A surface that mixes small hydrophobic side chains with exposed backbone and charged groups poses an awkward problem: a binder has to cover the greasy parts while compensating any polar atoms it takes away from water. The target here, a cupin domain-containing protein from a Chloroflexota bacterium, presented such a surface to a nanobody. Every verdict on binding below rests on computed assessments of predicted structures, with nothing measured.

Target sequence: MPSVRLSDLEPLELIAGVSARIASSENIMLSHVEFDEGCQVPEHRHPNEQCGIVISGRIRFTIAGEEHVVEAGDFFMIPPNEIHSAVAIDGPAVALDIFVPPRSDYLERRNQAFGG

Starting nanobody: QVKLQESGGGLVQPGGSLRLSCASSVPLRGFDYLGWYRQAPGKQRELVAGISSGGSTDYADSVKGRFTISRDDAKNTVFLQMNSLTTEDTAVYYCNAVSYYPEKKVEYWGQGTQVTVSS

Modelled complex:
């Protein structure tokens, strides 16, 4: 399918106050992530390489122990297995995350939530 | 920021009823478990009632049949209906929520609301 409307995707609750609409090909996952004000993805790591763009708002990433405030329109890059966290600051935020390969844990959670 | 705010506590006579509310600053669907705990002076905090994201409920033996937990996802609110209250139910009642992100359990707690049952 060459295009997907966000409104056709079910929001997956990643953690309280943070949800994602996910479209995945075999090798690449797109994750449109919405943060409620001050909500965060806690410190974690995964083997998937992650990059993306902040679409709106401001997100403070902590990557390898260093803080990076990423504004709307700006990119971020997180190497495989690098410890990181993210929090929406000064309001809600939206970002596009890109994962290579796709996050199997997200796909598993989506199957449990929506049957498929 | 996730915030939980309880309301509805107060003074009530034995045999009376109260309804506790817990308002969440974020949608309830992001929690894997929501619950009510209570703590009387000098005692350990104990589970009163819980409700999972799938709607399954669990109750402490001491409140089964008298208390009902429910949720209103449109209002981001969890309720505890407490009927046939006794002095043994006197405690501070806390709203609790649990959310998981892969390897991490994150718990959220309200500040509590006092329930006092006395003649």
């Amino acid at each position: 399918m060459p295009s997907v409307r966000l409104s056709d995707l079910e929001p997956l609750e990643l953690i309280a106050g943070v949800s994602a609409r996910i479209a995945s090909s075999e090798n690449i996952m797109l994750s449109h992530v919405e943060f409620d004000e001050g909500c965060q993805v806690p410190e974690h790591r995964h083997p998937n390489e992650q990059c993306g763009i902040v679409i709106s708002g401001r997100i403070r990433f902590t990557i390898a122990g260093e803080e990076h405030v990423v504004e709307a329109g700006d990119f971020f890059m997180i190497p495989p297995n690098e410890i990181h966290s993210a929090v929406a600051i000064d309001g809600p935020a939206v970002a596009l995350d890109i994962f290579v390969p796709p996050r199997s844990d997200y796909l598993e959670r989506r199957n449990q939530a929506f049957g498929g | 920021q996730v915030k939980l705010q309880e309301s509805g506590g107060g003074l009530v006579q034995p045999g009376g009823s109260l309804r506790l509310s817990c308002a969440s600053s974020v949608p309830l669907r992001g929690f894997d478990y929501l619950g009510w705990y209570r703590q009387a002076p000098g005692k350990q905090r104990e589970l009163v009632a819980g409700i999972s994201s799938g709607g399954s409920t669990d109750y402490a033996d001491s409140v089964k049949g008298r208390f009902t937990i429910s949720r209103d996802d449109a209002k981001n609110t969890v309720f505890l209906q407490m009927n046939s209250l006794t002095t043994e139910d006197t405690a501070v009642y806390y709203c609790n929520a649990v959310s998981y992100y892969p390897e991490k359990k994150v718990e959220y707690w309200g500040q509590g609301t006092q329930v006092t049952v006395s003649s």

Numbering is sequential along each chain, with no antibody scheme. In the starting model, the nanobody's N-terminus, CDR1 and part of CDR3 surrounded target Ala16, while Tyr101 of CDR3 lay against a neighbouring patch.

Trial 1 was V26I+S99M. Binder Val26 had rested against target Ala16, Gly17 and Asp36, and Ser99 had hydrogen-bonded to the Ala16 backbone. Predicted affinity decreased sharply from the start, and no reliable pose emerged. Methionine cannot make serine's side-chain bond, and either larger residue may have crowded the loop.

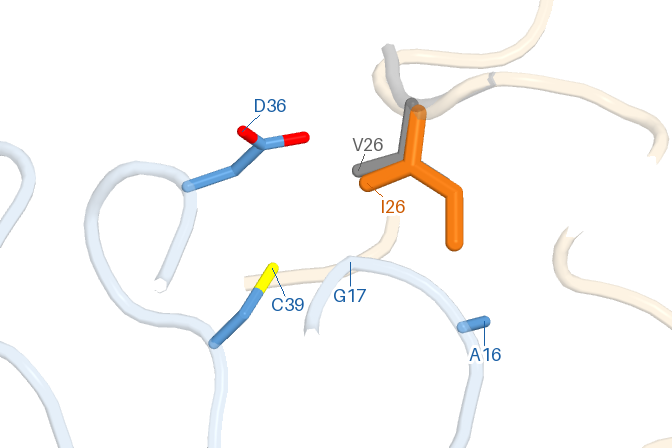
V26I laid onto the earlier pose, with the old side chain gray, the new one orange, and target Ala16, Gly17, Asp36 and Cys39 blue. The close-ups each come from a single predicted structure, whose polar contacts are dashed; a bond that most other predictions lack is treated as absent in the text.

Trial 2, S99Q+Y100F, replaced the same serine along with binder Tyr100, which only grazed target Leu14, Ile15 and Arg109. It scored far below the starting design and could not be placed with confidence. Glutamine may be too long to reproduce the serine's bond, although the two mutations were not separated.

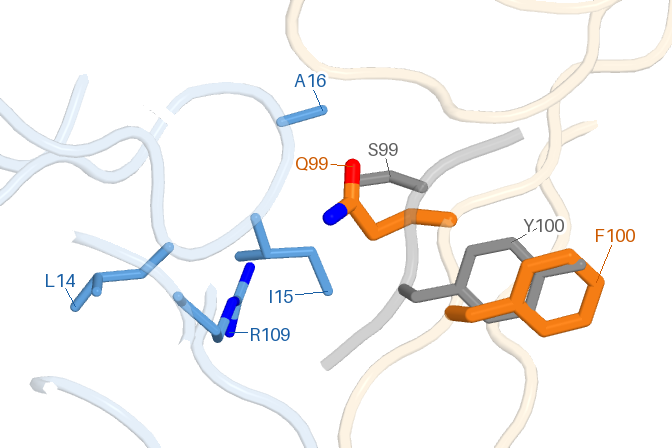
S99Q+Y100F beside target Leu14, Ile15, Ala16 and Arg109.

In trial 3, Y100E+Y101F changed both the lightly engaged Tyr100 and its neighbour. Binder Tyr101 had contacted target Leu14, Ile15, Val41, Pro42, His44 and Tyr106, with hydrogen bonds to target Arg103 and Tyr106. The modelled interaction got stronger, making this the best design so far. Phe101 kept Ile15, Val41, Pro42 and His44 without the hydrogen bonds, and Glu100 just brushed Leu14. The ring apparently sufficed without its hydroxyl, but the contacts did not explain the gain.

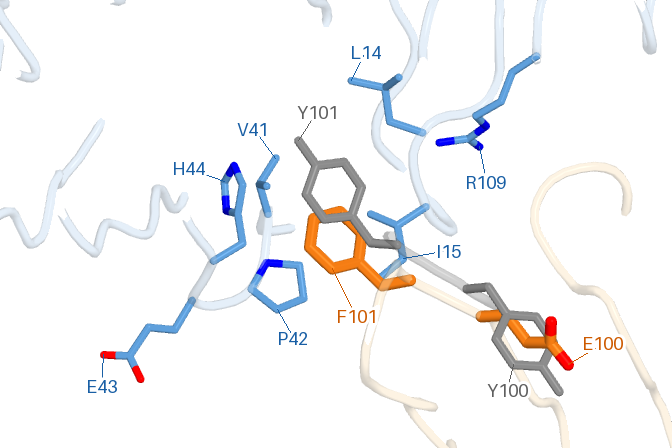
Y100E+Y101F with target Leu14, Ile15, Val41, Pro42, His44 and Arg109.

With both mutations carried forward, trial 4 made V26A, trimming a binder side chain that now touched target Gly17 and Asp36. This was predicted to weaken binding greatly. No dependable pose remained, suggesting that valine's methyl groups helped seat CDR1.

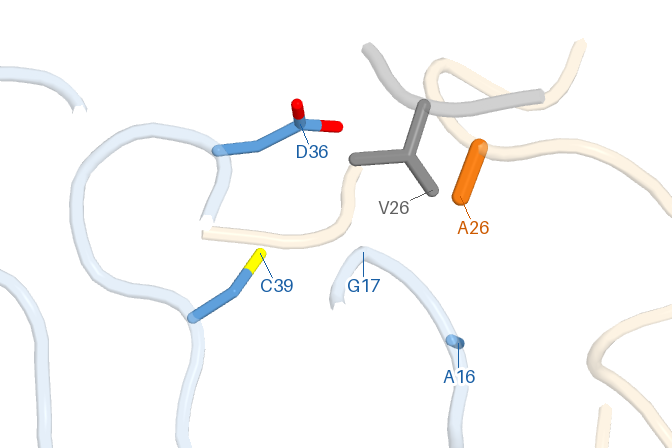
V26A near target Ala16, Gly17, Asp36 and Cys39.

Trial 5, G30V, added a side chain where the binder's glycine skimmed target Glu13, Ile15 and Ala16. It scored far below the best design so far, with its placement uncertain. A branched residue may not fit so near the target, or may disfavor a backbone shape open to glycine.

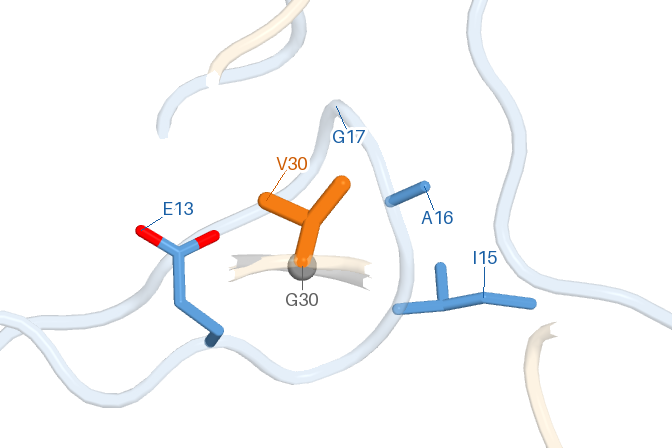
G30V overlaid on the earlier pose, with target Glu13, Ile15, Ala16 and Gly17.

Trial 6 combined R29W+Y108S, at binder positions then in faint contact with target Glu13 and Ala16, respectively. Predicted affinity decreased steeply, and the model gave no trustworthy complex. Losing a positive charge near Glu13 or aromatic cover near Ala16 could each have contributed.

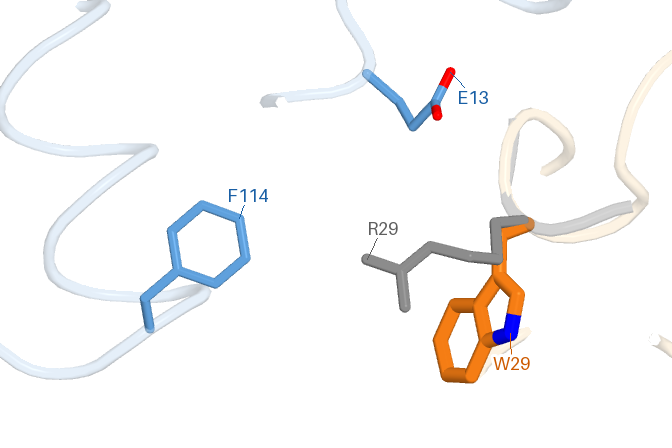
R29W superimposed on the earlier pose, with target Glu13 and Phe114.

Trial 7 introduced P102M at a CDR3 proline that had no consistent contact with the target. The mutation was predicted to boost binding and was kept. Met102 lay against target His44, binder Phe101 reached target Leu14, and binder Lys104 exchanged its contact with target Pro42 for a hydrogen bond to the Glu43 backbone. A flexible thioether plausibly suits the histidine ring, and removing proline may also have let the loop settle.

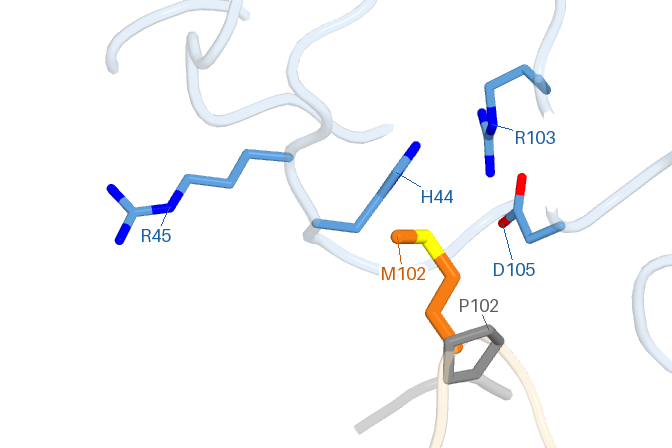
P102M with target His44, Arg45, Arg103 and Asp105.

Trial 8 was F101V+Y108L. Binder Phe101 had covered target Leu14, Ile15, Val41, Pro42 and His44, while Tyr108 sat at the fringe of Ile15 and Ala16. The modelled interaction got much weaker, leaving no convincing pose. Valine is probably too small to span that patch, though Leu108 may share the blame.

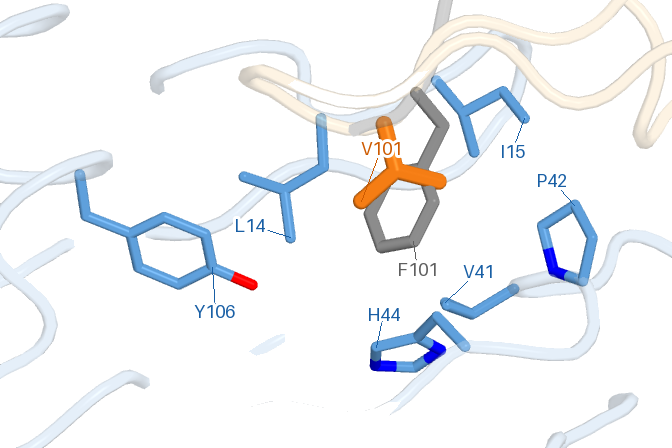
F101V among target Leu14, Ile15, Val41, Pro42, His44 and Tyr106.

In trial 9, G30S altered the binder glycine, whose backbone now hydrogen-bonded to that of target Ala16. It was predicted to diminish binding substantially. Ser30 bonded to target Glu13 and, like binder Tyr108, leaned on Ala16, but the backbone bond was gone and binder Val26 lost target Ala16, Gly17 and Asp36. Even a small side chain seemed to displace CDR1, at a cost the new contacts did not repay.

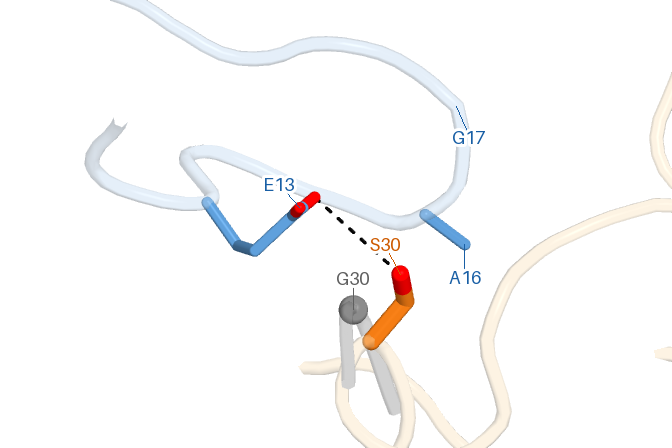
G30S beside target Glu13, Ala16 and Gly17.

Trial 10, G30W+M102R, replaced that glycine and the binder methionine resting on target His44. The pair scored far below the best design so far and yielded no reliable pose. Tryptophan fitted the pattern of too little room at position 30, and arginine may also have been unwelcome near target Arg45 and Arg103.

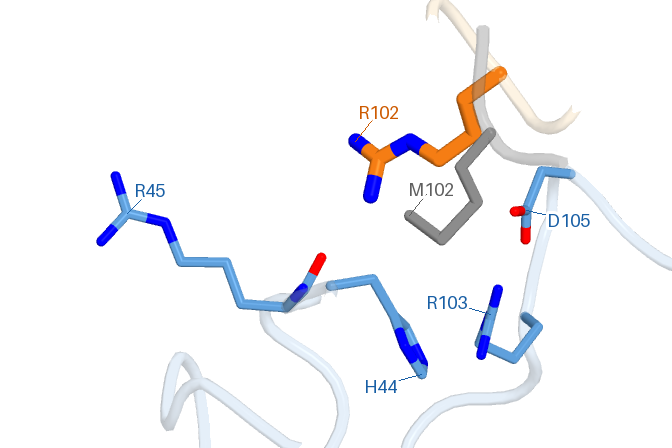
M102R laid onto the earlier pose, with target His44, Arg45, Arg103 and Asp105.

Trial 11 made F31L+Y108I, where binder Phe31 had pressed on target Ala16 and Tyr108 had grazed Ile15 and Ala16. Predicted affinity decreased greatly, and the binding geometry became uncertain. Swapping both rings for branched side chains may have opened the enclosure around the alanine.

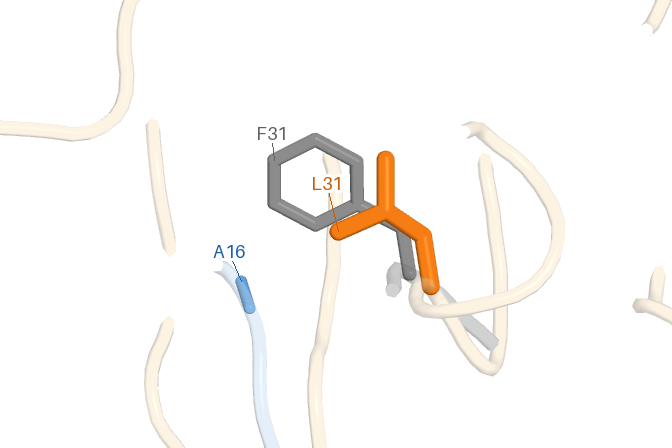
F31L next to target Ala16.

Trial 12, F101Y+K104G, returned the hydroxyl to the binder ring on the hydrophobic patch and removed the lysine bonded to the backbone of target Glu43. Together they were predicted to weaken binding. Tyr101 regained its bonds to target Arg103 and Tyr106, binder Met102 reached target His46, and binder Glu103 engaged target His44 and Arg45. However, Gly104 hardly met the target, and binder Gln1, Val26 and Val106 lost target Gly38, Asp36 and Ile15, respectively. A looser CDR3 may have shifted the nanobody toward one side of the site.

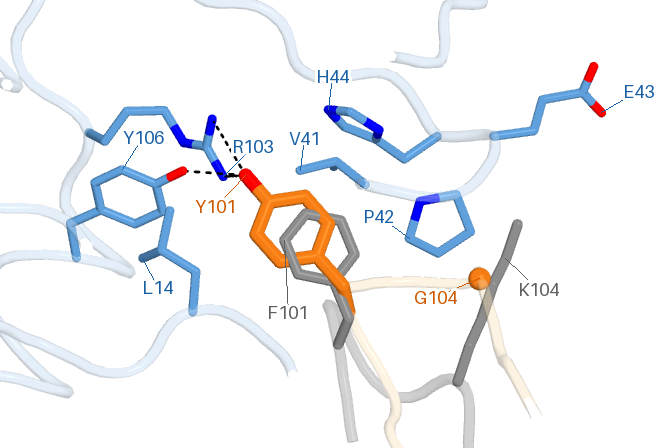
F101Y+K104G with target Leu14, Val41, Pro42, Glu43, His44, Arg103 and Tyr106.

In trial 13, F31L+M102L changed binder residues lying against target Ala16 and His44, respectively. The modelled interaction got far weaker, with no credible pose. Both variants carrying Leu31 had now fared badly, which cast suspicion on it without clearing Leu102.

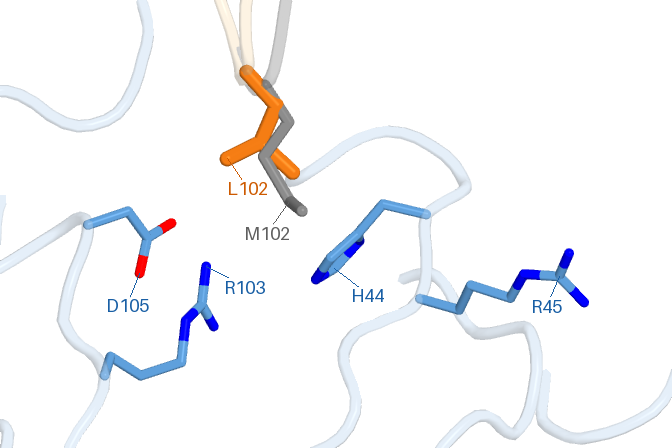
M102L near target His44, Arg45, Arg103 and Asp105.

Trial 14 tested Y108I alone, at the binder tyrosine bordering target Ile15 and Ala16. It scored below the best design so far. Ile108 made no persistent contact, although binder Ser99 gained packing against Ala16. The tyrosine thus seemed useful despite its light touch, and the larger drop in trial 11 suggested that F31L had done additional harm.

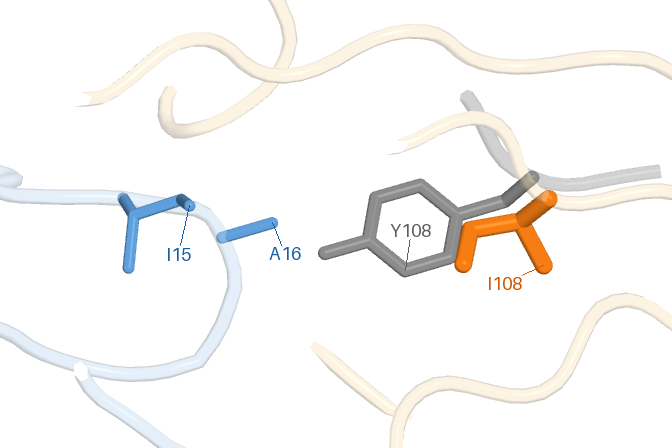
Y108I beside target Ile15 and Ala16.

Trial 15 was E100R+F101Y. Binder Glu100 had brushed target Leu14 and Arg109, and Phe101 still occupied the hydrophobic patch. Predicted affinity increased, and both mutations were kept. Tyr101 retained the ring's contacts, added packing on target Tyr106, and hydrogen-bonded to target Arg103 and Tyr106. Arg100 stayed peripheral, and binder Lys104 lost its bond to target Glu43. The hydroxyl plausibly satisfied the patch's polar rim, but tyrosine had been removed in trial 3 and restored in trial 12, so it could not take sole credit.

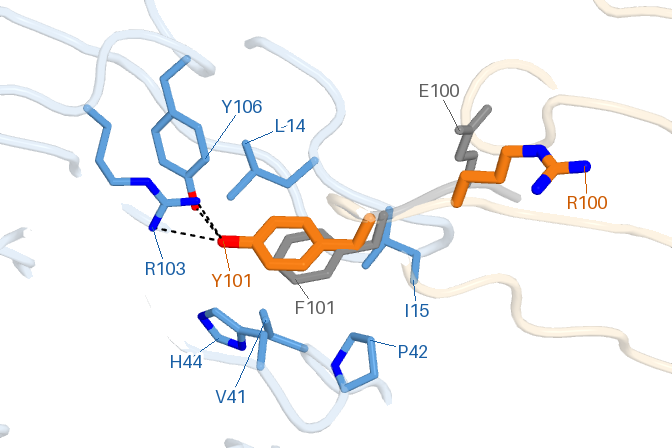
E100R+F101Y with target Leu14, Ile15, Val41, Pro42, His44, Arg103 and Tyr106.

Trial 16 made S99I+R100M. Binder Ser99 had touched target Ile15 and bonded to the Ala16 backbone, while Arg100 skimmed target Leu14, Ile15 and Arg109. The pair was predicted to diminish binding severely, and no pose could be trusted. As in the other replacements of Ser99, losing a compact hydrogen-bonding group was a likely cause, though never an isolated one.

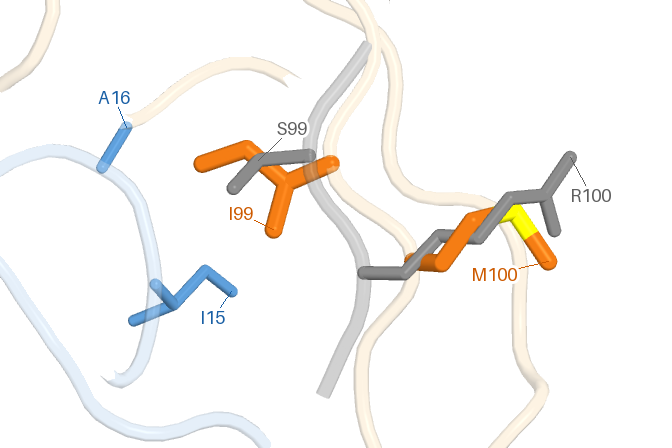
S99I+R100M overlaid on the earlier pose, with target Ile15 and Ala16.

The best design overall came from trial 15 and differed from the start by Y100R+P102M. It scored far above the starting nanobody, with a confidently predicted interface.

Final nanobody: QVKLQESGGGLVQPGGSLRLSCASSVPLRGFDYLGWYRQAPGKQRELVAGISSGGSTDYADSVKGRFTISRDDAKNTVFLQMNSLTTEDTAVYYCNAVSRYMEKKVEYWGQGTQVTVSS

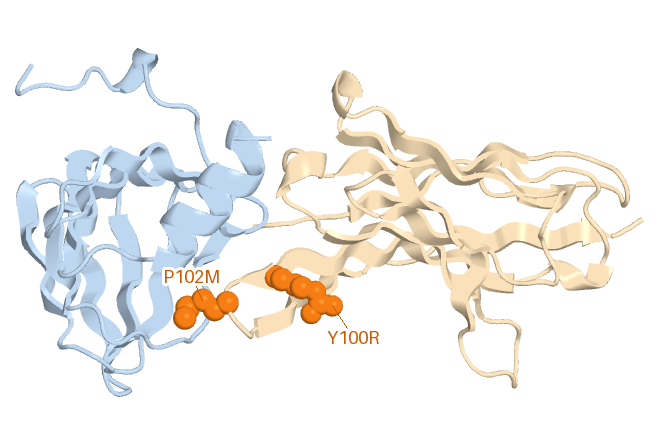
The whole final complex, with the target pale blue, the binder pale orange and the side chains of Y100R+P102M as orange spheres.

The predictions favored a close fit around target Ala16, with binder Gly30 and Ser99 bonding to its backbone and Val26, Phe31 and, more loosely, Tyr108 surrounding it. They also favored an aromatic ring at binder position 101 across target Ile15, Val41, Pro42 and His44, with either tyrosine or phenylalanine serving, and methionine at 102 against His44. Binder position 100 accepted either charge, while Arg29 paired with target Glu13 and Lys104 rested on target Pro42. The clearest things to avoid were a side chain at 30, alanine at 26 and isoleucine at 108. On the evidence of paired mutations, larger residues at 99, glycine at 104 and loss of the ring at 31 or 101 were also disfavored.